A binder for this site, on a ferritin-like domain-containing protein from Puniceicoccales, faces a mostly helical surface where nonpolar side chains lie among aspartate, glutamate and lysine. Covering the nonpolar groups is favorable, but any charge buried along with them needs a partner to replace the water it loses. All structures and outcomes here come from computational prediction, and real binding may differ.

The target sequence is: MKHTFKELYLAQLQDLYSAETQLIDALPKLAWRARDEDLKKSFGEHLEETKEHVARLEKIFEGHSGAKPGGHDCEAMKGLLREGEEALQEEGKDVDGKSGIMDAHLIASAYRVEHYEIAAYKIAISMARALDEKADANLLSDTLKDEKEAANLLEKMVDGTVFTSGLHEEIANG

The starting binder, a nanobody, is: DVQLQASGGGSVQAGGSLRLSCVASQNIFSEVAVGWYRQVPGSQRERVALIFLDIIVYAGSVEGRFTISRDNAKNSIYLQMNNLKPEDSAVYYCRAFGPEDYWGQGTQVTVSS

A model of the two together, with the target as the first chain:
Amino acid sequence: MKHTFKELYLAQLQDLYSAETQLIDALPKLAWRARDEDLKKSFGEHLEETKEHVARLEKIFEGHSGAKPGGHDCEAMKGLLREGEEALQEEGKDVDGKSGIMDAHLIASAYRVEHYEIAAYKIAISMARALDEKADANLLSDTLKDEKEAANLLEKMVDGTVFTSGLHEEIANG
Amino acid sequence: DVQLQASGGGSVQAGGSLRLSCVASQNIFSEVAVGWYRQVPGSQRERVALIFLDIIVYAGSVEGRFTISRDNAKNSIYLQMNNLKPEDSAVYYCRAFGPEDYWGQGTQVTVSS
């Protein structure tokens, strides 16, 4: 059990470290399965970002004597990734993929993952500020920006823009 | 069915080097993620290094000391481990994953003080 607010904060960061390291292993699978080229590229680009997110967490722990980033297992991310994998296996039996339904499942899973991370980073940033950990809060804020941009990119792909139709409309009408 | 065969482990003194090899029974490494993971008894496997396309990820604890590489002509990936430390002691597993998830049988690395 955590006895101090700082110990709770560090546990939240350990949880995020687990989540980000799990996501590094998941992103190549998502990229491999994606049919839409922009979606495939976005998963590859997010792998580069996630590598940096892990590095930022490691840098934060270097500033906290006696604390290490590992040793925690994020059950929420494990569950999100497991549900995504199960849905992909069901749709993988329809191997033609002509309708783009695989991409719809990939986006649904990725979008939930991004919003889980957005929620977790927002709370971690609030804790860092309350502890007057300004350097931590800045690093976490850089990651939160990346996660928000990733979620917004998925939204633009599915809903379209003023100038383009979205993937959901294309898949439903294809 | 794809088979991965890891080799190259052994015992070495701290500061030493080892080179791990992993050979696939089929030509699969060019299109999937490939990597090396390690496990100490009682712990979960942890990623040491991963290649996906032109992206390489290292665990912070090994960056600068370990180098992952791929030779698609030989269906092989390698892990060059330099400046080894006792905390690097573990069973090392190669992995290839994309649509399917394949693991090698592991090779023991033991680093003595």
């Amino acid at each position: 059990m955590k006895h101090t607010f700082k110990e709770l904060y560090l546990a939240q960061l350990q949880d995020l470290y687990s989540a980000e390291t799990q996501l590094i292993d998941a992103l190549p699978k998502l990229a491999w399965r994606a049919r839409d080229e922009d979606l495939k590229k976005s998963f590859g680009e997010h792998l580069e970002e996630t590598k940096e997110h892990v590095a930022r967490l490691e840098k934060i722990f270097e500033g906290h004597s006696g604390a290490k980033p590992g040793g925690h297992d994020c059950e929420a991310m494990k569950g999100l990734l497991r549900e995504g994998e199960e849905a992909l296996q069901e749709e993988g039996k329809d191997v033609d993929g002509k309708s783009g339904i695989m991409d719809a499942h990939l986006i649904a899973s990725a979008y939930r993952v991004e919003h889980y991370e957005i929620a977790a980073y927002k709370i971690a940033i609030s804790m860092a500020r309350a502890l007057d950990e300004k350097a931590d809060a800045n690093l976490l804020s850089d990651t939160l920006k990346d996660e928000k941009e990733a979620a917004n990119l998925l939204e633009k792909m599915v809903d379209g823009t003023v100038f383009t139709s979205g993937l959901h409309e294309e898949i439903a009408n294809g | 069915d794809v088979q991965l065969q890891a080799s190259g482990g052994g015992s070495v003194q701290a500061g030493g080097s080892l080179r791990l090899s992993c050979v696939a029974s089929q030509n699969i490494f060019s299109e999937v993620a490939v990597g090396w993971y390690r496990q100490v008894p009682g712990s979960q496997r942890e990623r040491v290094a991963l290649i996906f396309l032109d992206i390489i990820v290292y665990a912070g604890s090994v960056e600068g000391r370990f180098t992952i590489s791929r030779d698609n002509a030989k269906n092989s990936i390698y892990l060059q481990m330099n400046n080894l430390k006792p905390e690097d002691s573990a069973v090392y597993y190669c992995r290839a994953f994309g649509p399917e998830d394949y693991w090698g049988q592991g090779t023991q690395v033991t680093v003595s003080s």

Residues are numbered sequentially along each chain, without an antibody scheme. At the start, the binder's framework residues Y37 and R47 and its CDR3 residue R95 surround target D25 with hydrogen bonding and salt bridges. Binder A33, F52 and F97 gather around target P28. CDR2 also reaches target L47, E48 and K51, while CDR3 meets target K29 and W32. Every mutation is in the binder, and each trial starts from the best design so far, called the template.

Trial 1 combines V32F, I56Q and G98D, and predicted binding falls sharply. In the template, V32 in CDR1 grazes target W32, G98 in CDR3 grazes target K29, and I56 in CDR2 makes a backbone hydrogen bond to target K51. The variant cannot be placed reliably, so its contacts are unknown. Added bulk or charge may disturb the loops, but no single mutation can be blamed.

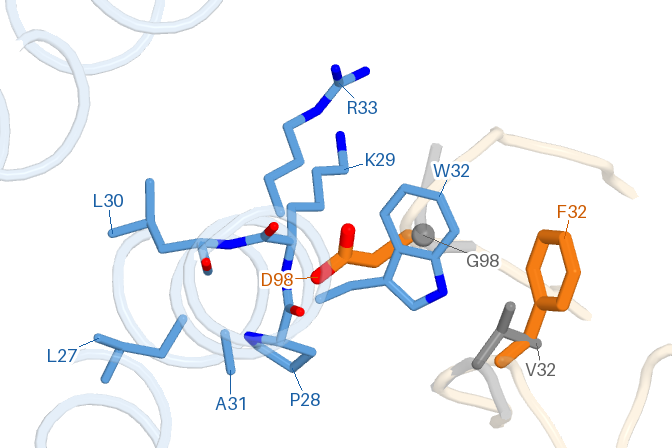
G98D and V32F are overlaid on the template's pose near target K29 and W32, with old side chains gray, new ones orange and target residues blue. Each close-up shows one of several predicted models, with close polar atoms joined by dashes; only those that persist from model to model count as bonds in the text.

When trial 2 introduces L53E and P99E, predicted binding improves. Binder position 53 in CDR2 has no lasting target contact before or after. In CDR3, E99 rests against target W32 as the proline does, and adds a backbone hydrogen bond to target R33. Removing the proline ring may free the backbone to make that bond, although the two mutations are not tested apart. Both enter the template.

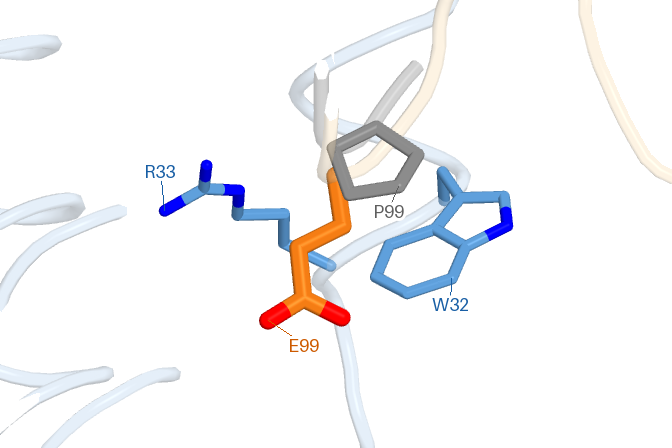
P99E is shown beside target W32 and R33.

The I55F variant of trial 3, set against the template, is predicted to be a much weaker binder. I55 in CDR2 lies against target L47, and with phenylalanine there no dependable pose emerges. The larger, flat ring seems hard to accommodate in this template, which is retained.

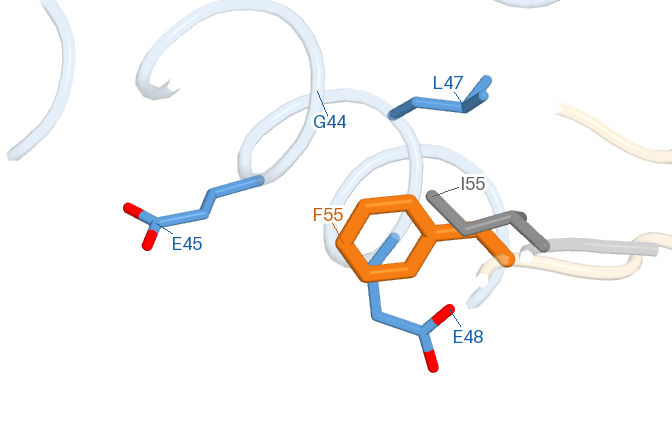
I55F is shown with target G44, E45, L47 and E48.

With I55F, V57T and G98L in trial 4, computed binding drops steeply. The template's I55 touches target L47, V57 in CDR2 sits against target I24 and K51, and G98 brushes target K29, W32 and R33. The variant has no trustworthy placement to compare with these. The added mutations evidently do not rescue I55F here.

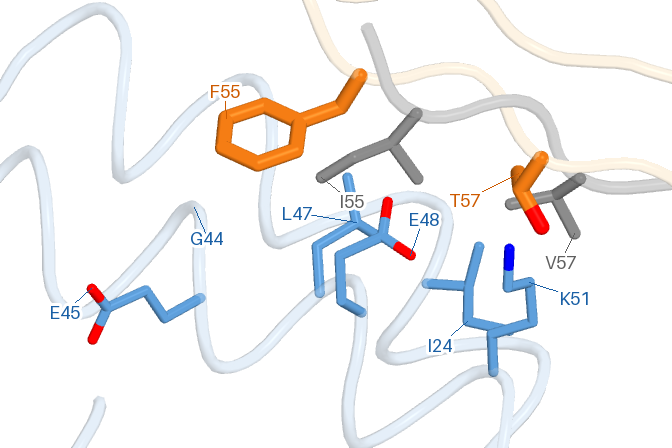
I55F and V57T are shown near target I24, L47, E48 and K51.

When I55F and G98L are introduced in trial 5, modelled binding is greatly weakened. This time there is a pose to inspect. Binder F55 reaches target G44 and E48 as well as L47, binder L98 settles against target P28, K29 and W32, and binder V57 gains target L47. These contacts do not explain the loss, a reminder that touching more of the target need not make a better design.

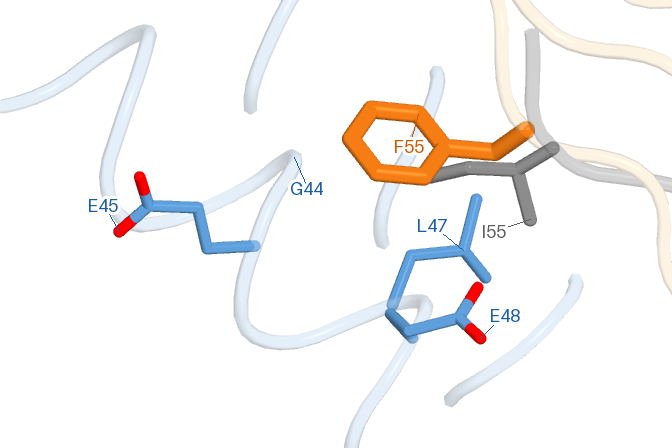
I55F is drawn alongside target G44, E45, L47 and E48.

The variant of trial 6, carrying A33E and F97R, is expected to bind far more weakly than the template. A33 in CDR1 lies on target P28, and F97 in CDR3 covers target D25, P28 and K29. The variant finds no reliable pose. Both mutations put a charge next to the target's nonpolar proline ring, which plausibly offers little in return for lost hydration.

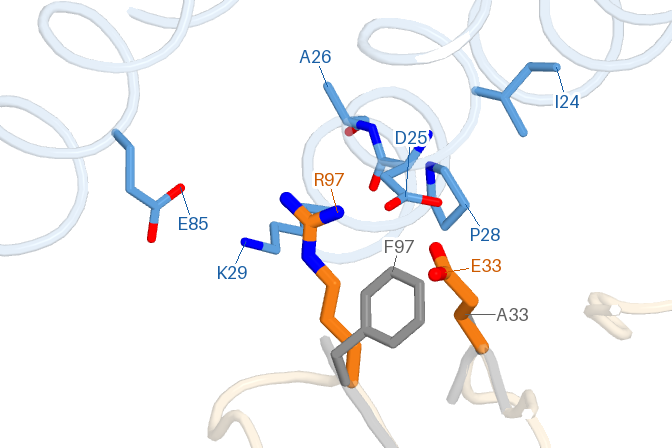
F97R and A33E are overlaid on the template's pose near target D25, P28 and K29.

Trial 7 makes A33S and F52T, and predicted binding goes down by a wide margin. F52 in CDR2 spans target P28, A31 and L47, a nonpolar patch that binder A33 also touches at P28. Serine adds a hydroxyl there, and threonine is both shorter and more polar than phenylalanine. Either might explain why the variant's placement is uncertain.

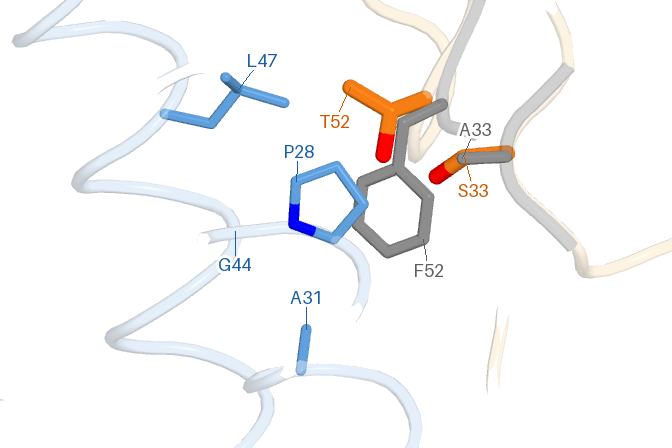
F52T and A33S are overlaid on the template's pose near target P28, A31 and L47.

When trial 8 introduces F52M alone, binding is predicted to weaken severely. The template's contacts with target P28, A31 and L47 give way to an unresolved pose. Methionine is hydrophobic and fairly large, so those properties seem insufficient. The patch may need the broad, rigid face of a ring.

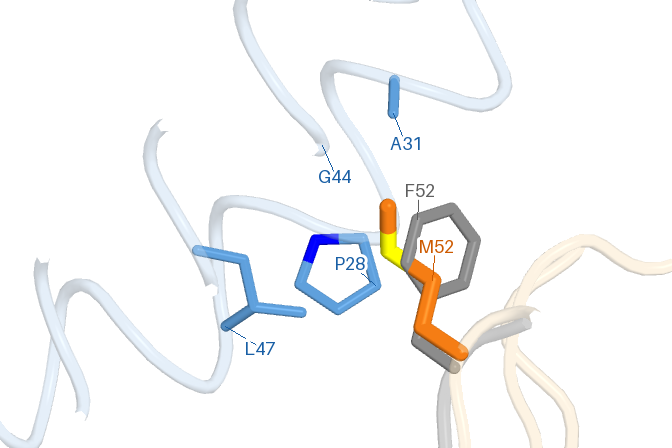
F52M is shown with target P28, A31, G44 and L47.

The L50N and F52L variant of trial 9 is a far weaker binder in the prediction. L50 in CDR2 only skims target I24 and D25, while F52 covers the nonpolar patch, and the variant has no credible pose. Leucine lacks a ring just as methionine does, which fits the previous inference, though the polar asparagine may also contribute.

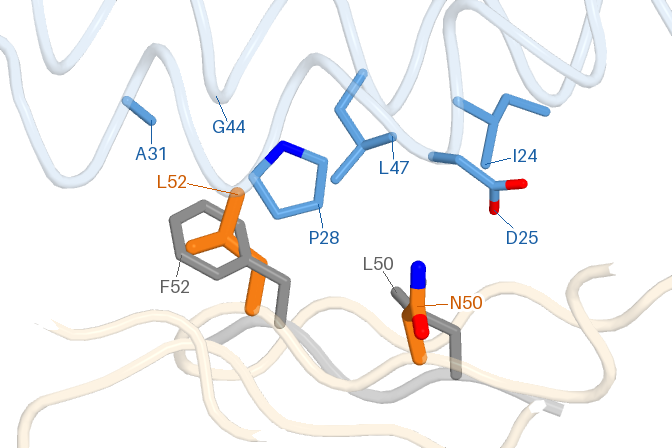
F52L and L50N are shown near target I24, D25, P28, A31 and L47.

With V57P in trial 10, predicted binding goes down. Proline keeps the valine's contacts with target I24 and K51, but hydrogen bonds disappear elsewhere: from binder R47 to the backbone of target T21, and from the backbone of binder I56 to target K51. Proline's restricted geometry may shift the chain enough to break these directional bonds while leaving the packing intact.

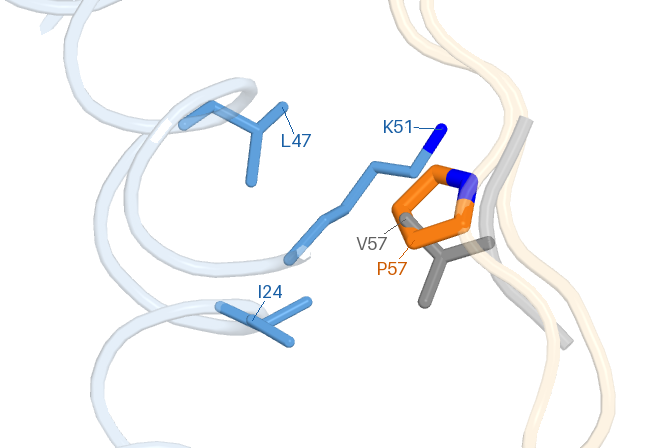
V57P is shown with target I24, L47 and K51.

When I55L is introduced in trial 11, computed binding is weakened. Leucine keeps target L47 and adds target E48, but binder V57 loses its contact with target I24. Moving the side chain's branch point may reseat CDR2 at a neighbor's expense. The template remains the design from trial 2.

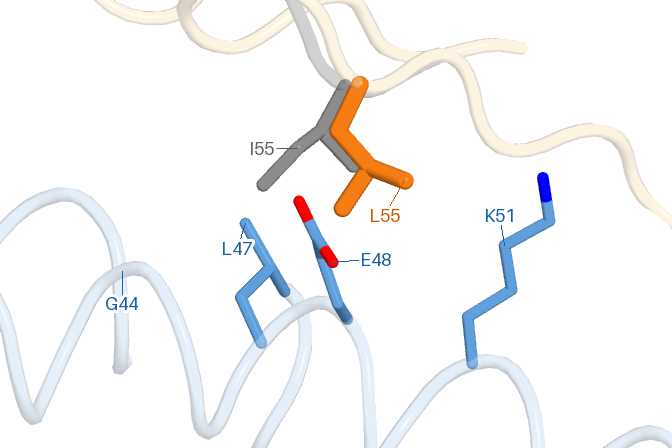
I55L is shown with target G44, L47, E48 and K51.

The V32L variant of trial 12, set against the template, is predicted to be a stronger binder. Valine and leucine at this CDR1 position both make only glancing contact with target W32, so the interface offers no clear explanation. The longer side chain might support the binder's own loops, but that is conjecture. V32L is carried forward.

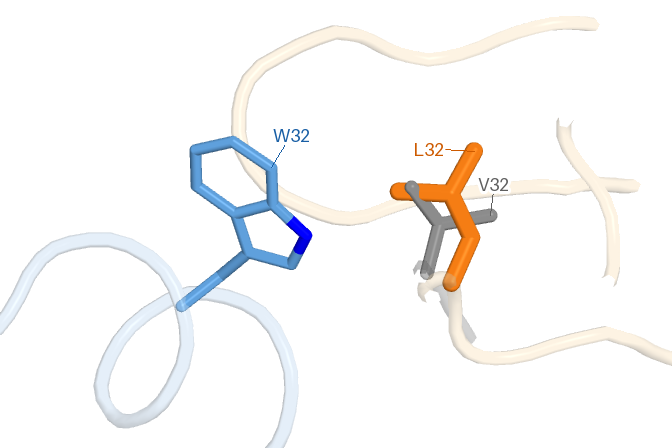
V32L is shown beside target W32.

Trial 13 brings L50W, F97Y and D101S, and modelled binding falls a long way. In the template, L50 lightly touches target D25, F97 covers target D25, P28 and K29, and D101 in CDR3 forms a salt bridge with target K29. The variant lacks a settled pose. Crowding by tryptophan, an awkward tyrosine hydroxyl and the missing negative charge are all possible causes.

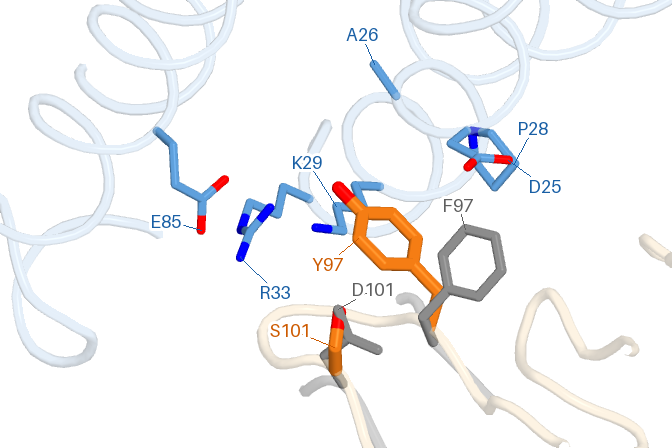
F97Y and D101S are overlaid on the template's pose near target D25, P28 and K29.

When trial 14 introduces I55F, V57T and G98L, predicted binding improves. Binder F55 keeps target L47 and E48 and extends to K51; a ring can lie against the hydrocarbon stems of such charged residues. Binder T57 retains target K51 but gives up I24. Binder L98 packs against target P28 and W32, where glycine offers little, while binder A33 and F97 lose contact with P28.

All three mutations join the template. The same set fares very poorly in trial 4, and the only sequence difference is V32L. Its effect therefore appears to depend on the background, perhaps through how the loops support one another, though the contacts do not reveal a mechanism.

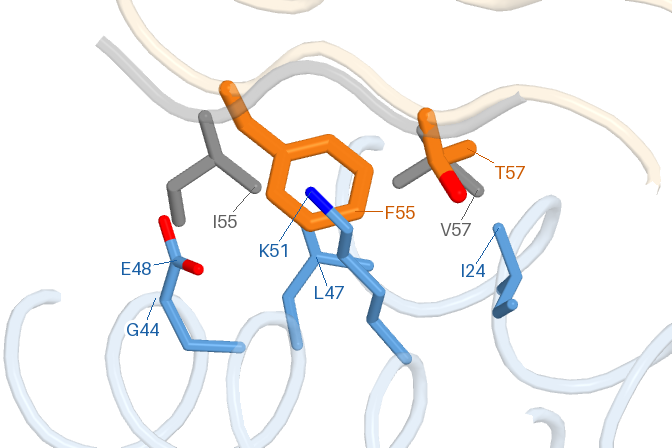
I55F and V57T are drawn with target I24, L47, E48 and K51.

The L50F and L98F variant of trial 15 is expected to bind much more weakly than this template. Binder L50 just reaches target I24 and D25, and binder L98 fits against target P28 and W32. With rings at both positions, no convincing pose is found, suggesting that at least one has too little room.

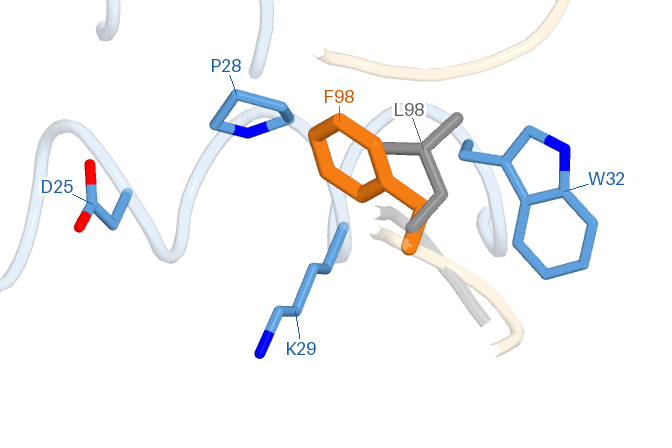
L98F is overlaid on the template's pose near target P28, K29 and W32.

With F52G and T57R in trial 16, predicted binding declines sharply. The template's F52 now rests on target P28 and A31, and its T57 on target K51. Glycine removes the ring, while arginine brings a positive charge toward that lysine. Either could account for the lack of a well-defined pose.

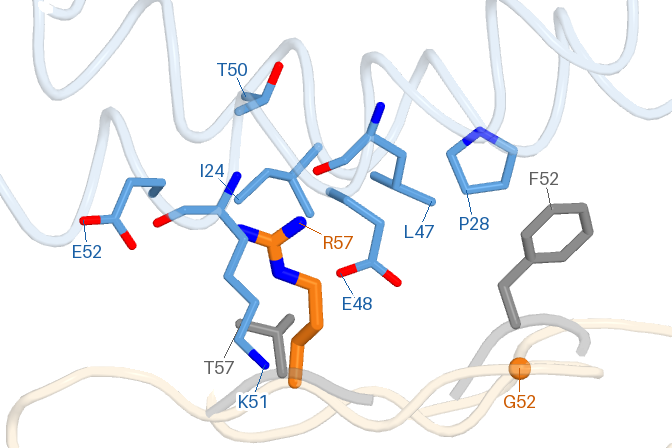
T57R and F52G are overlaid on the template's pose near target I24, P28, L47 and K51.

When trial 17 introduces F52E, binding is predicted to be greatly weakened. The ring on target P28 and A31 becomes a carboxylate that neither side chain can pair with, and the variant cannot be positioned with confidence. Lost packing and the cost of burying charge probably both matter. The template stands.

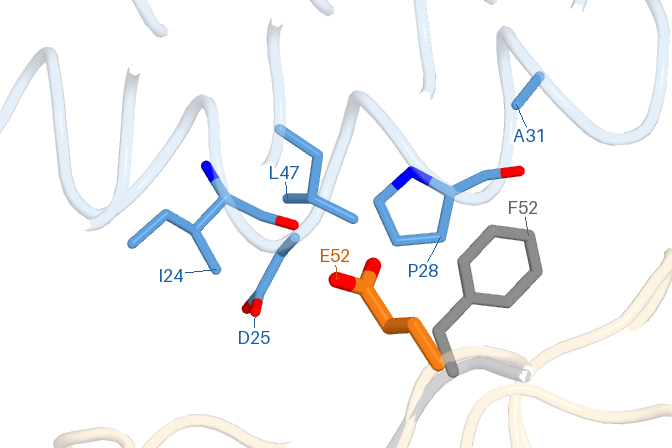
F52E is overlaid on the template's pose near target P28, A31 and L47.

The best design overall comes from trial 14 and carries V32L, L53E, I55F, V57T, G98L and P99E. Its interface is modelled with confidence, and it is predicted to bind far better than the starting nanobody.

Its sequence is: DVQLQASGGGSVQAGGSLRLSCVASQNIFSELAVGWYRQVPGSQRERVALIFEDFITYAGSVEGRFTISRDNAKNSIYLQMNNLKPEDSAVYYCRAFLEEDYWGQGTQVTVSS

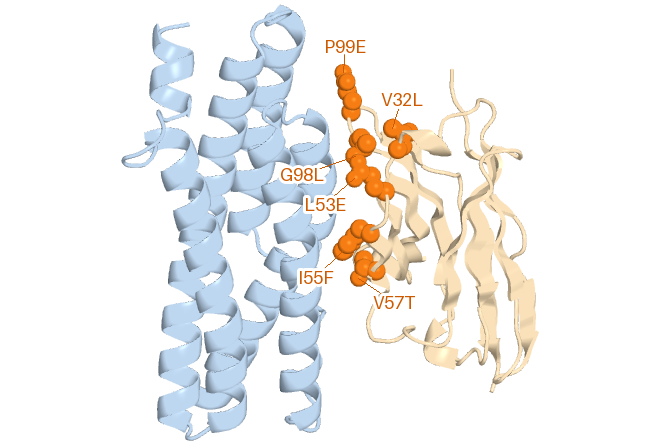
The whole final complex shows the target in pale blue, the binder in pale orange and the side chains that differ from the start as orange spheres.

The predictions favor a binder that covers the target's nonpolar patch while supplying partners for target D25. Binder Y37, R47 and R95 provide those partners, although no trial tests them. The clearest preference is for phenylalanine at binder position 52, over target P28 and A31: every variant that replaces it fares far worse, including the single changes to methionine and glutamate.

Around that center, the favored design places F55 against target L47, E48 and K51, a small T57 against target K51, and an aliphatic L98 against target P28 and W32. These are supported only as a set, and only with leucine at binder position 32. Binder F97 covers target D25 and K29, binder E99 leans on target W32, and backbone hydrogen bonds link binder I56 to target K51 and binder G60 to target E58.

The predictions argue against proline at binder position 57 and, in the template tested, leucine at 55. More tentatively, since the mutations come in groups, they disfavor polar or charged replacements at binder positions 33 and 97 and aromatic bulk at 50 and 98. Extra contact is best judged by what it does to the whole interface, in the sequence that will carry it.